# Tuning a minibinder against RecX

The target is the regulatory protein RecX from Herbaspirillum seropedicae, a member of a bacterial family that regulates the recombinase RecA. The binder is a helical protein of 73 residues.

Target sequence: MPRPPISLKARALKYLSSREHSRLELARKLAPYAQEGDDIEALLQWLEQSRFLSQERFSESLVHRRAARYGNQRILSELHGHGIEGEAIADLKADLAAGEAERAAQVLRRKFTAPPADAETRAKQMRFLQQRGFSHRSIREAFQTAWLDEDDPS

Starting binder: SLRRRRRRFVREFREKFRRRVGGSPAEEEEAAAEGAAIYRYYLLGGPEADELLENFVKQYPEFREFFEEALAE

Here is the predicted structure of the unmutated complex.
């Protein structure tokens, strides 16, 4: 098999030039191309020190891509799969918690044009949101606000 | 689009880089990848972009004007 034309560093920078990556994701993508003498951990450390690689920017990007459709349990679970958890994301978790009910309401408005006509329909809609990872509290709040007219003082 | 702008940047970067005396295809590939990553951060408004560019042009001083022109578009 011919030798790849680019270094491991060049390959990593090409991946990062197109989008954010988590440290674990980038390590996994680079592993098949590592040759004798390559040090993936040293390269990842350099990429983080140089700011080309950022767990924080990746986390923000992932939340941005998921928040319109998914609740916090799904989003935080996905971040955990990338090795991102604990106090390193405390501010992100707080922002997600504060906005989950409004995000759930937006999902309801986008998916369903009117409030549920009966208890059976409401239960189906609640299960739909639960499967998307929204908390029970956020779901209840969302049903209270999803179909309210803005600027209606009544 | 960001993708189209990035592709044009890389093409033009490589053309300028190939005019260097003593450059190699391997050096060109790595320099183009690093340049493209820096360009992306500028387009996204990242605060790190100025430092990354300054470190890059220490090694490739002729690319300062190249970046200035690319970012003015």
């Amino acid at each position: 098999m011919p030798r790849p034309p680019i270094s491991l560093k060049a390959r990593a920078l090409k991946y990062l030039s197109s989008r954010e990556h988590s440290r674990l994701e980038l390590a996994r993508k680079l592993a098949p191309y590592a040759q004798e003498g390559d040090d993936i951990e040293a390269l990842l450390q350099w990429l983080e020190q140089s700011r080309f690689l950022s767990q924080e920017r990746f986390s923000e990007s992932l939340v941005h891509r998921r928040a319109a459709r998914y609740g916090n349990q799904r989003i935080l679970s996905e971040l955990h799969g990338h090795g991102i958890e604990g106090e390193a994301i405390a501010d992100l978790k707080a922002d997600l918690a504060a906005g989950e009910a409004e995000r759930a309401a937006q999902v309801l408005r986008r998916k369903f044009t009117a409030p549920p006509a009966d208890a059976e329909t409401r239960a189906k809609q609640m299960r739909f949101l639960q499967q998307r990872g929204f908390s029970h509290r956020s779901i209840r709040e969302a049903f209270q606000t999803a179909w309210l007219d803005e600027d209606d003082p009544s | 689009s960001l993708r189209r702008r990035r592709r044009r940047f890389v093409r033009e970067f490589r053309e300028k880089f190939r005019r260097r005396v003593g450059g190699s295809p391997a050096e060109e590939e790595e320099a183009a990848a690093e340049g493209a990553a820096i360009y992306r951060y500028y387009l996204l408004g990242g605060p790190e972009a100025d430092e990354l560019l300054e470190n890059f042009v220490k090694q490739y001083p002729e690319f300062r004007e190249f970046f200035e022109e690319a970012l003015a578009e």

The site lies toward the target's N-terminus. One helix presents K9, A10, L13, K14, L16, S17 and S18, flanked by loop residues I6, S7, R19 and E20. A second stretch adds W46, S50, R51, F52 and R57. The surface thus mixes hydrophobic, small polar and charged side chains, and the binder meets it mainly with helix 2, joined by helices 1 and 3.

All structures and binding effects described here are computed rather than measured.

## Step 1: R to Y at position 40

Binder R40, in helix 2, lies against target S17, S18 and R19 and forms a salt bridge with E20. Carrying tyrosine here, the binder is predicted to be far weaker than the starting design, so arginine stays.

The mutant cannot be placed reliably on the target. A plausible reason is that a rigid, neutral ring replaces neither arginine's flexible reach nor its charge.

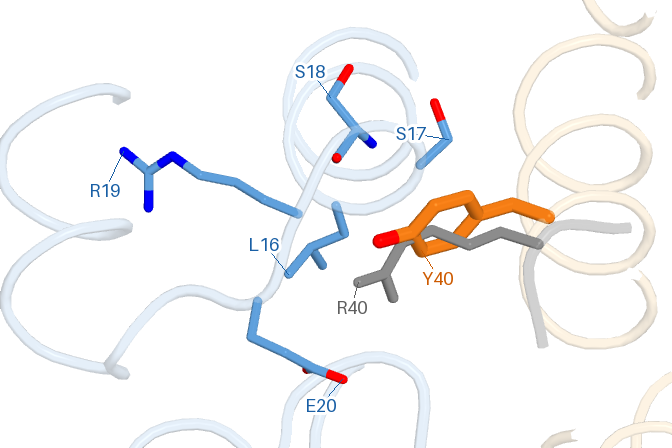
R to Y at position 40, with the old side chain in gray, the new one in orange, and target L16, S17, S18, R19 and E20 in blue. In every panel, a dashed line is a polar contact in that particular model; the discussion ignores those that don't recur across predictions.

## Step 2: A to V at position 37

Binder A37, about a turn earlier in helix 2, touches target S17 and F52. As long as valine is included, the binder is expected to outbind the starting design, and the mutation is carried forward.

V37 keeps both contacts and also reaches target L13 and L16, although binder I38 loses touch with F52. The two extra methyl groups likely fill hydrophobic space that alanine leaves empty.

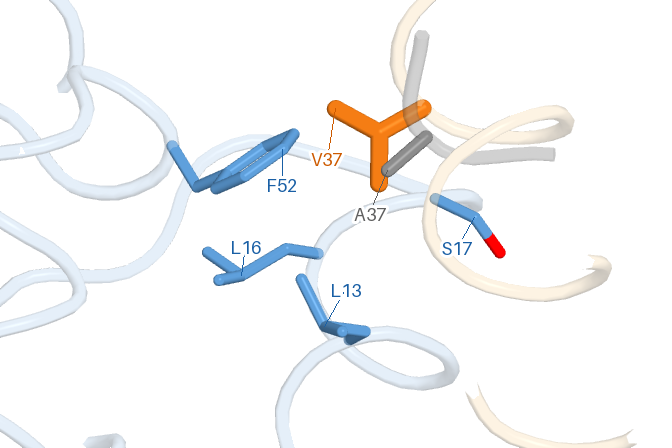
A to V at position 37, with target L13, L16, S17 and F52.

## Step 3: L to Q at position 52

Binder L52, in helix 3, rests on target F52. With glutamine, the modelled complex seems more tightly bound, and Q52 joins V37 in the best design so far.

Q52 still touches target F52 and adds a hydrogen bond to the backbone of S50. Elsewhere, binder I38 regains target F52, while binder E30 packs against target S7 and loses its salt bridge to K9. The benefit probably comes from adding a polar anchor without giving up packing.

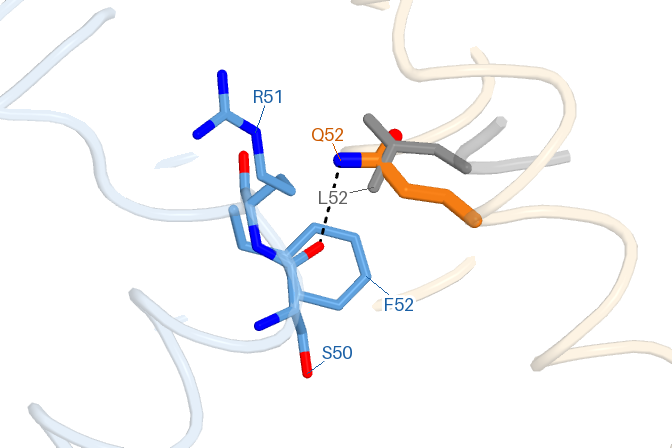
L to Q at position 52, with target S50, R51 and F52.

## Step 4: Q to A at position 52

This mutation shortens binder Q52, which contacts target F52 and the S50 backbone. The alanine variant is predicted to bind less strongly, so glutamine is retained.

A52 still touches target F52, but its side chain cannot form a hydrogen bond. Leucine and alanine both reach the ring and both trail glutamine, which suggests that the amide is what counts.

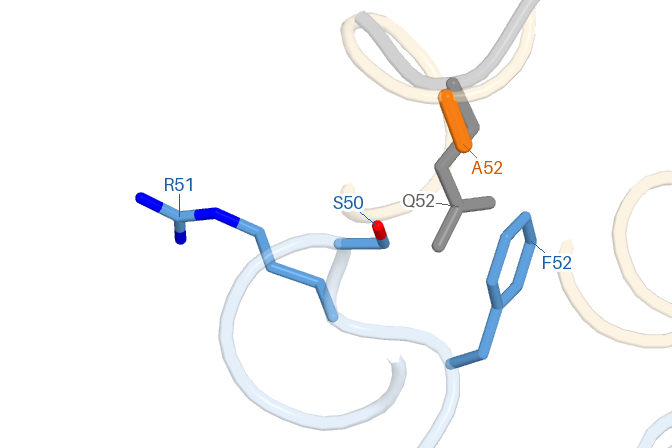
Q to A at position 52, with target S50, R51 and F52.

## Step 5: E to Y at position 29

Binder E29, early in helix 2, touches target I6 and forms a salt bridge with K14. The tyrosine mutant is expected to bind the target less avidly than the best design so far and is set aside.

Y29 lies against target I6, A10 and K14, without the salt bridge. Meanwhile, binder A33 loses target A10 and binder R40 loses target S18. The bulky ring may gain its contacts at some cost to the seating of the helix.

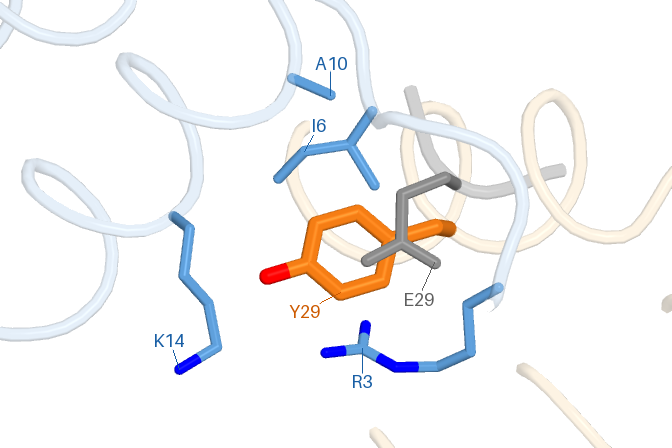
E to Y at position 29, with target R3, I6, A10 and K14.

## Step 6: A to H at position 33

Binder A33, in helix 2, sits against target A10, L13 and K14. Carrying histidine, the binder is predicted to be much weaker than the best design so far, so alanine stays.

H33 keeps target L13 and K14 but loses A10, and packing fades between binder I38 and target F52 and between binder R40 and target S17. The helices probably approach too closely here to accommodate a ring.

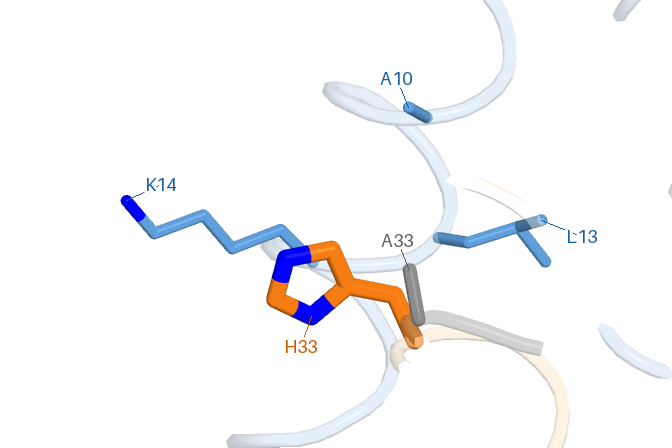
A to H at position 33, with target A10, L13 and K14.

## Step 7: E to V at position 29

Valine now replaces binder E29, the partner of target I6 and K14. With this mutation included, the binder is expected to track the best design so far closely, and E29 is kept.

V29 touches only target I6, so the salt bridge to K14 appears dispensable, although one regained between binder E30 and target K9 may compensate. Tyrosine makes the same exchange of salt bridges, which points to its bulk as the likelier problem in step 5.

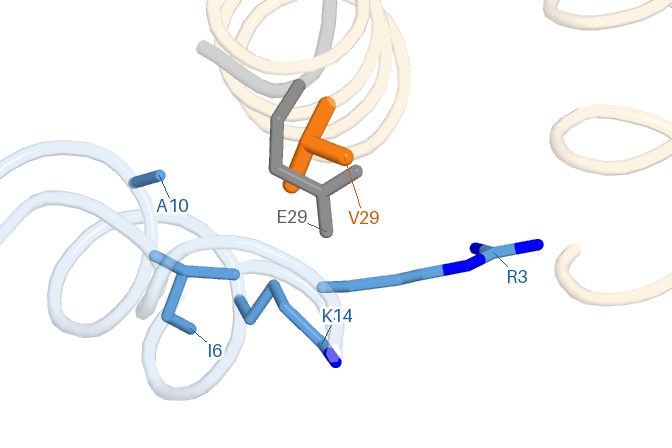
E to V at position 29, with target R3, I6, A10 and K14.

## Step 8: E to W at position 48

Binder E48, in helix 3, leans on target R51 and forms salt bridges with R51 and R57. With tryptophan, the modelled complex seems about as tightly bound, and the mutation is not adopted.

W48 lies against target R51, F52 and R57. A broad aromatic face can pair well with arginine, so the new packing may roughly repay the lost salt bridges.

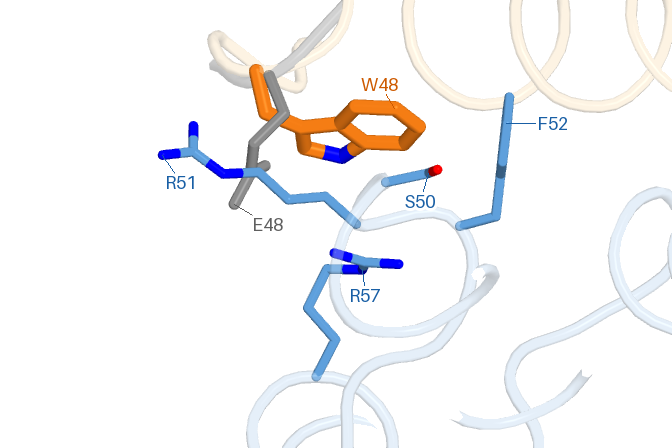
E to W at position 48, with target S50, R51, F52 and R57.

## Step 9: V to L at position 37

Binder V37 nestles among target L13, L16, S17 and F52. The leucine variant is computed to bind less strongly, so valine remains.

L37 touches only target L16 and F52, and binder R40 loses its packing against target S18 and R19. Leucine is hydrophobic too, but it is longer and branches farther from the backbone, a shape that apparently fits less well.

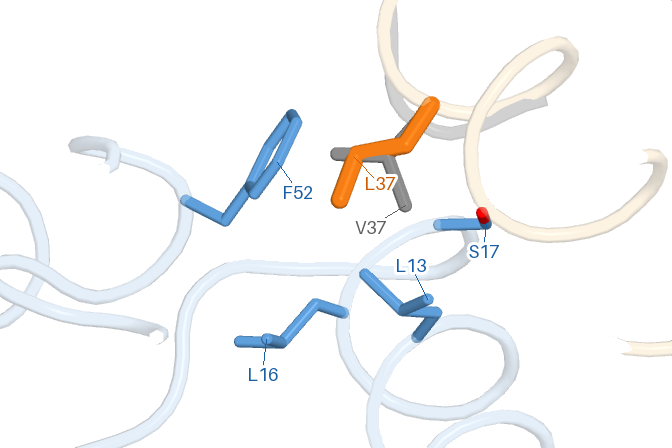
V to L at position 37, with target L13, L16, S17 and F52.

## Step 10: R to H at position 40

Binder R40 runs along target S17, S18 and R19 to pair with E20. The histidine mutant is expected to bind far less avidly than the best design so far and is dropped.

H40 touches target S17 and S18 and hydrogen bonds to the S17 backbone, but misses R19 and E20. Binder Q52 also loses its bond to target S50. Shorter and mostly neutral, histidine probably cannot supply the charge pairing.

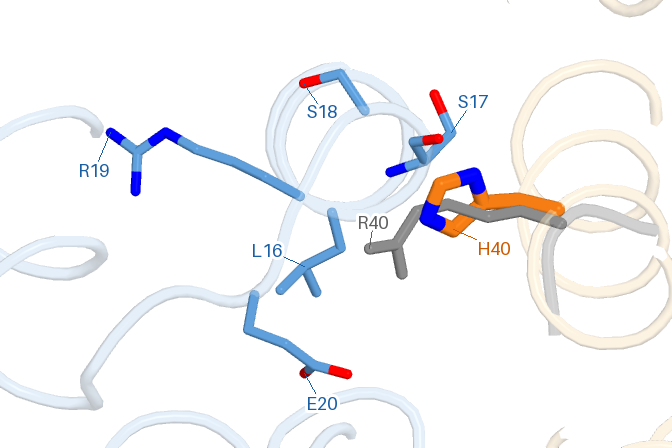
R to H at position 40, with target L16, S17, S18, R19 and E20.

## Step 11: R to Y at position 40

Tyrosine again replaces binder R40, which spans target S17 to E20, this time in a design with V37 and Q52. Carrying it, the binder is predicted to be far weaker than the best design so far, and R40 stays.

Again, no dependable bound arrangement emerges. The gains at positions 37 and 52 apparently cannot make up for this substitution.

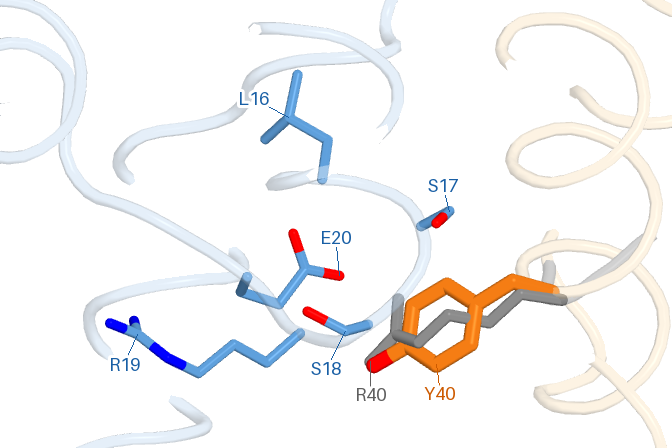
R to Y at position 40, with target L16, S17, S18, R19 and E20.

## Step 12: R to Y at position 6

Binder R6 reaches from helix 1 to hydrogen bond with the backbone of target S17. As long as tyrosine is included, the binder is expected to underperform the best design so far, so R6 is kept.

Y6 both touches and hydrogen bonds to target S17, while binder A33 loses target A10. These contacts do not clearly explain the decline.

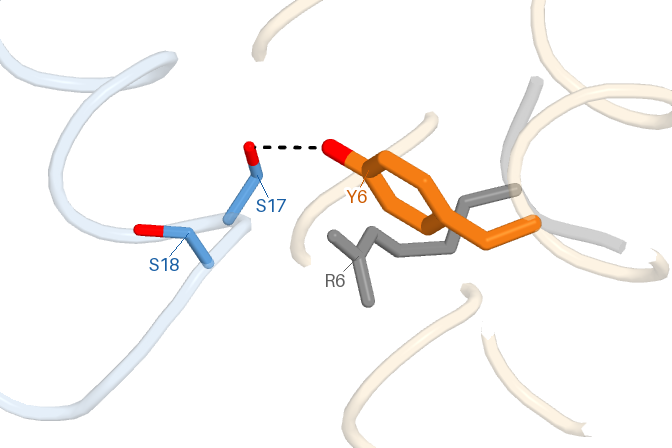
R to Y at position 6, with target S17 and S18.

## Step 13: E to L at position 34

Binder E34, in helix 2, rests against target F52. With leucine, the modelled complex seems much more loosely bound, and glutamate stays.

L34 still touches target F52, so its own contacts leave the large drop unexplained. Binder I38 loses that ring, binder E30 loses packing against target S7 and K9, and binder Y41 gains target R51, which may reflect an unfavorable shift of the helix.

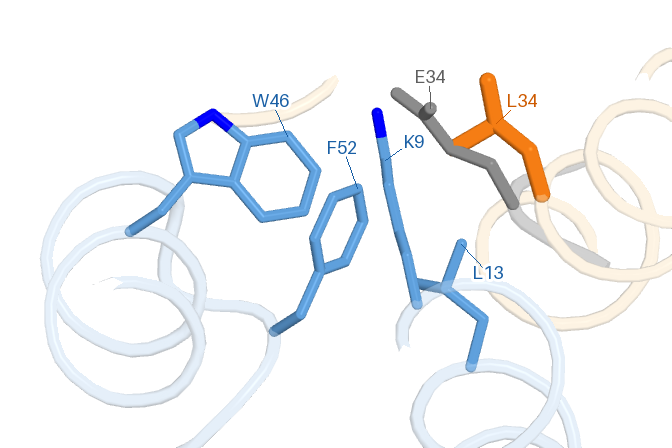
E to L at position 34, with target K9, L13, W46 and F52.

## Step 14: A to Q at position 36

Binder A36, in helix 2, only grazes target S17. The glutamine variant is predicted to bind far less strongly and is discarded.

Q36 packs against target S17, and new contacts appear elsewhere, including a salt bridge from binder E51 to target R51. However, binder E30 and A33 lose packing along target S7, K9 and A10. The longer side chain may act as a wedge between the helices.

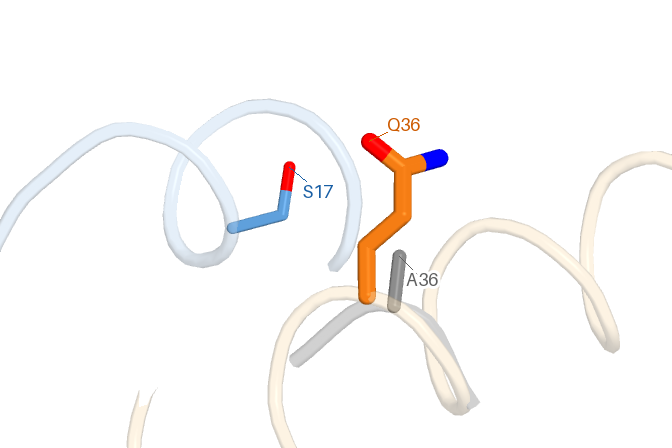
A to Q at position 36, with target S17.

## Step 15: V to I at position 21

Binder V21 lies in a loop and has no lasting contact with the target. The isoleucine mutant is expected to bind much as the best design so far does, and valine is retained.

I21 also stays clear of the target, so its extra carbon presumably has little influence on the interface.

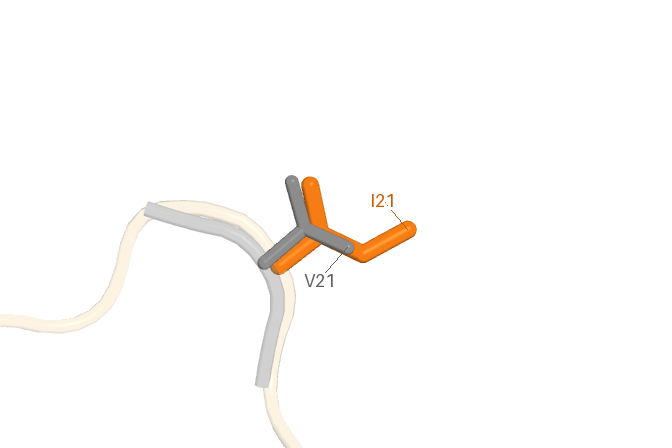
V to I at position 21, with no target residue near enough to be drawn.

## Step 16: V to Q at position 37

Binder V37 contacts target L13, L16, S17 and F52. Carrying glutamine, the binder is predicted to be far weaker than the best design so far, so V37 stays.

No reliable placement on the target is found. A long side chain ending in an amide probably suits this compact, largely hydrophobic space poorly, since burying an amide is costly unless its hydrogen bonds are satisfied.

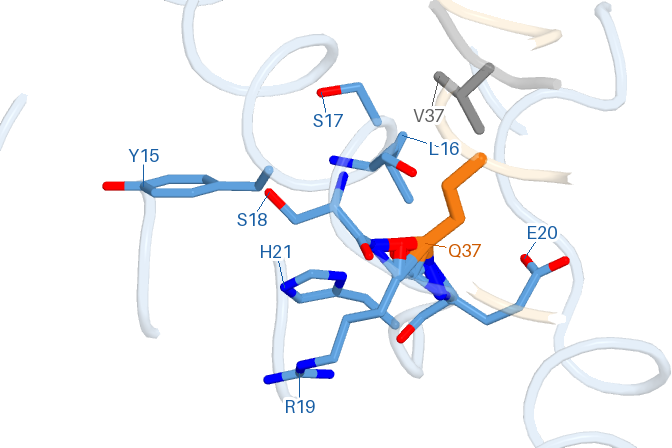
V to Q at position 37, with the old binder laid onto the new pose and target Y15 through H21 drawn.

## Step 17: Y to H at position 41

Binder Y41, in helix 2, at this stage packs against target R57. As long as histidine is included, the binder is expected to outbind the best design so far, and the mutation is carried forward.

H41 rests on target F52 instead, while binder E48 adds packing against target R57. The smaller ring may fit better beside the phenylalanine while leaving room for the glutamate to settle against its partner.

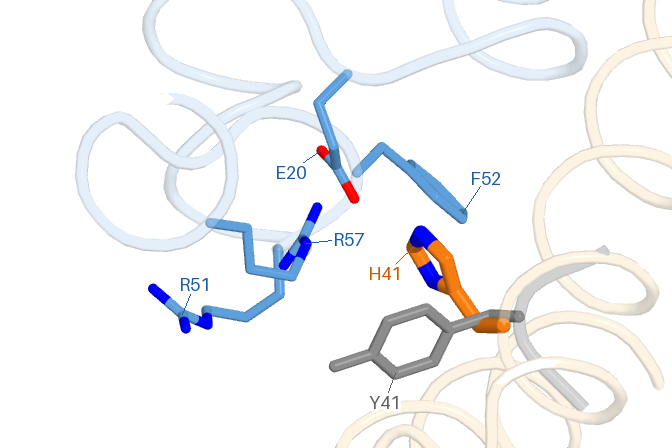
Y to H at position 41, with target E20, R51, F52 and R57.

## The resulting design

The best design overall combines A to V at position 37, Y to H at position 41 and L to Q at position 52. It is predicted to bind far better than the start, and its interface is modelled with confidence.

Final binder: SLRRRRRRFVREFREKFRRRVGGSPAEEEEAAAEGAVIYRHYLLGGPEADEQLENFVKQYPEFREFFEEALAE

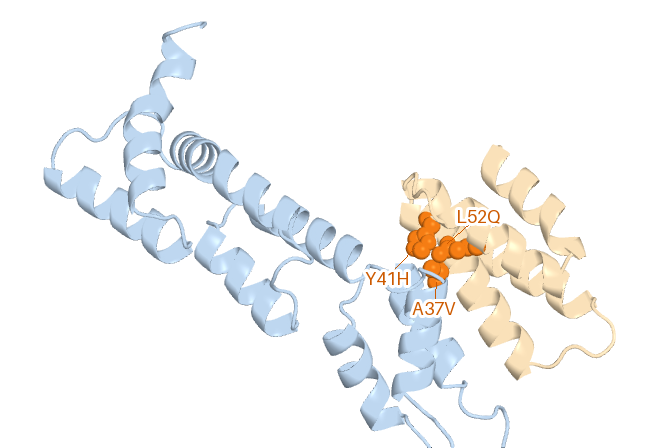
The whole final complex, with the target in pale blue, the binder in pale orange and the side chains that differ from the start as orange spheres.

## What RecX wants from a binder

The predictions favor a helix laid closely across the site, with a compact hydrophobic side chain at binder position 37 facing target L13, L16 and F52. Valine does better there than alanine or leucine, and far better than glutamine. At position 40 they strongly favor arginine over histidine or tyrosine, probably for its reach and charge toward target E20.

Around target F52, they favor histidine over tyrosine at binder position 41, and glutamine at position 52, which in the final model hydrogen bonds to the backbones of target S50 and R51. Binder E34 and R6 are worth keeping, though the reasons are less clear.

There is some freedom at binder positions 21, 29 and 48, which accept isoleucine, valine and tryptophan respectively, although tyrosine at 29 is disfavored. Positions 33 and 36 appear to need small side chains: the larger replacement tried at each carries a heavy predicted cost, so the predictions favor keeping alanine and avoiding bulk where the helices meet.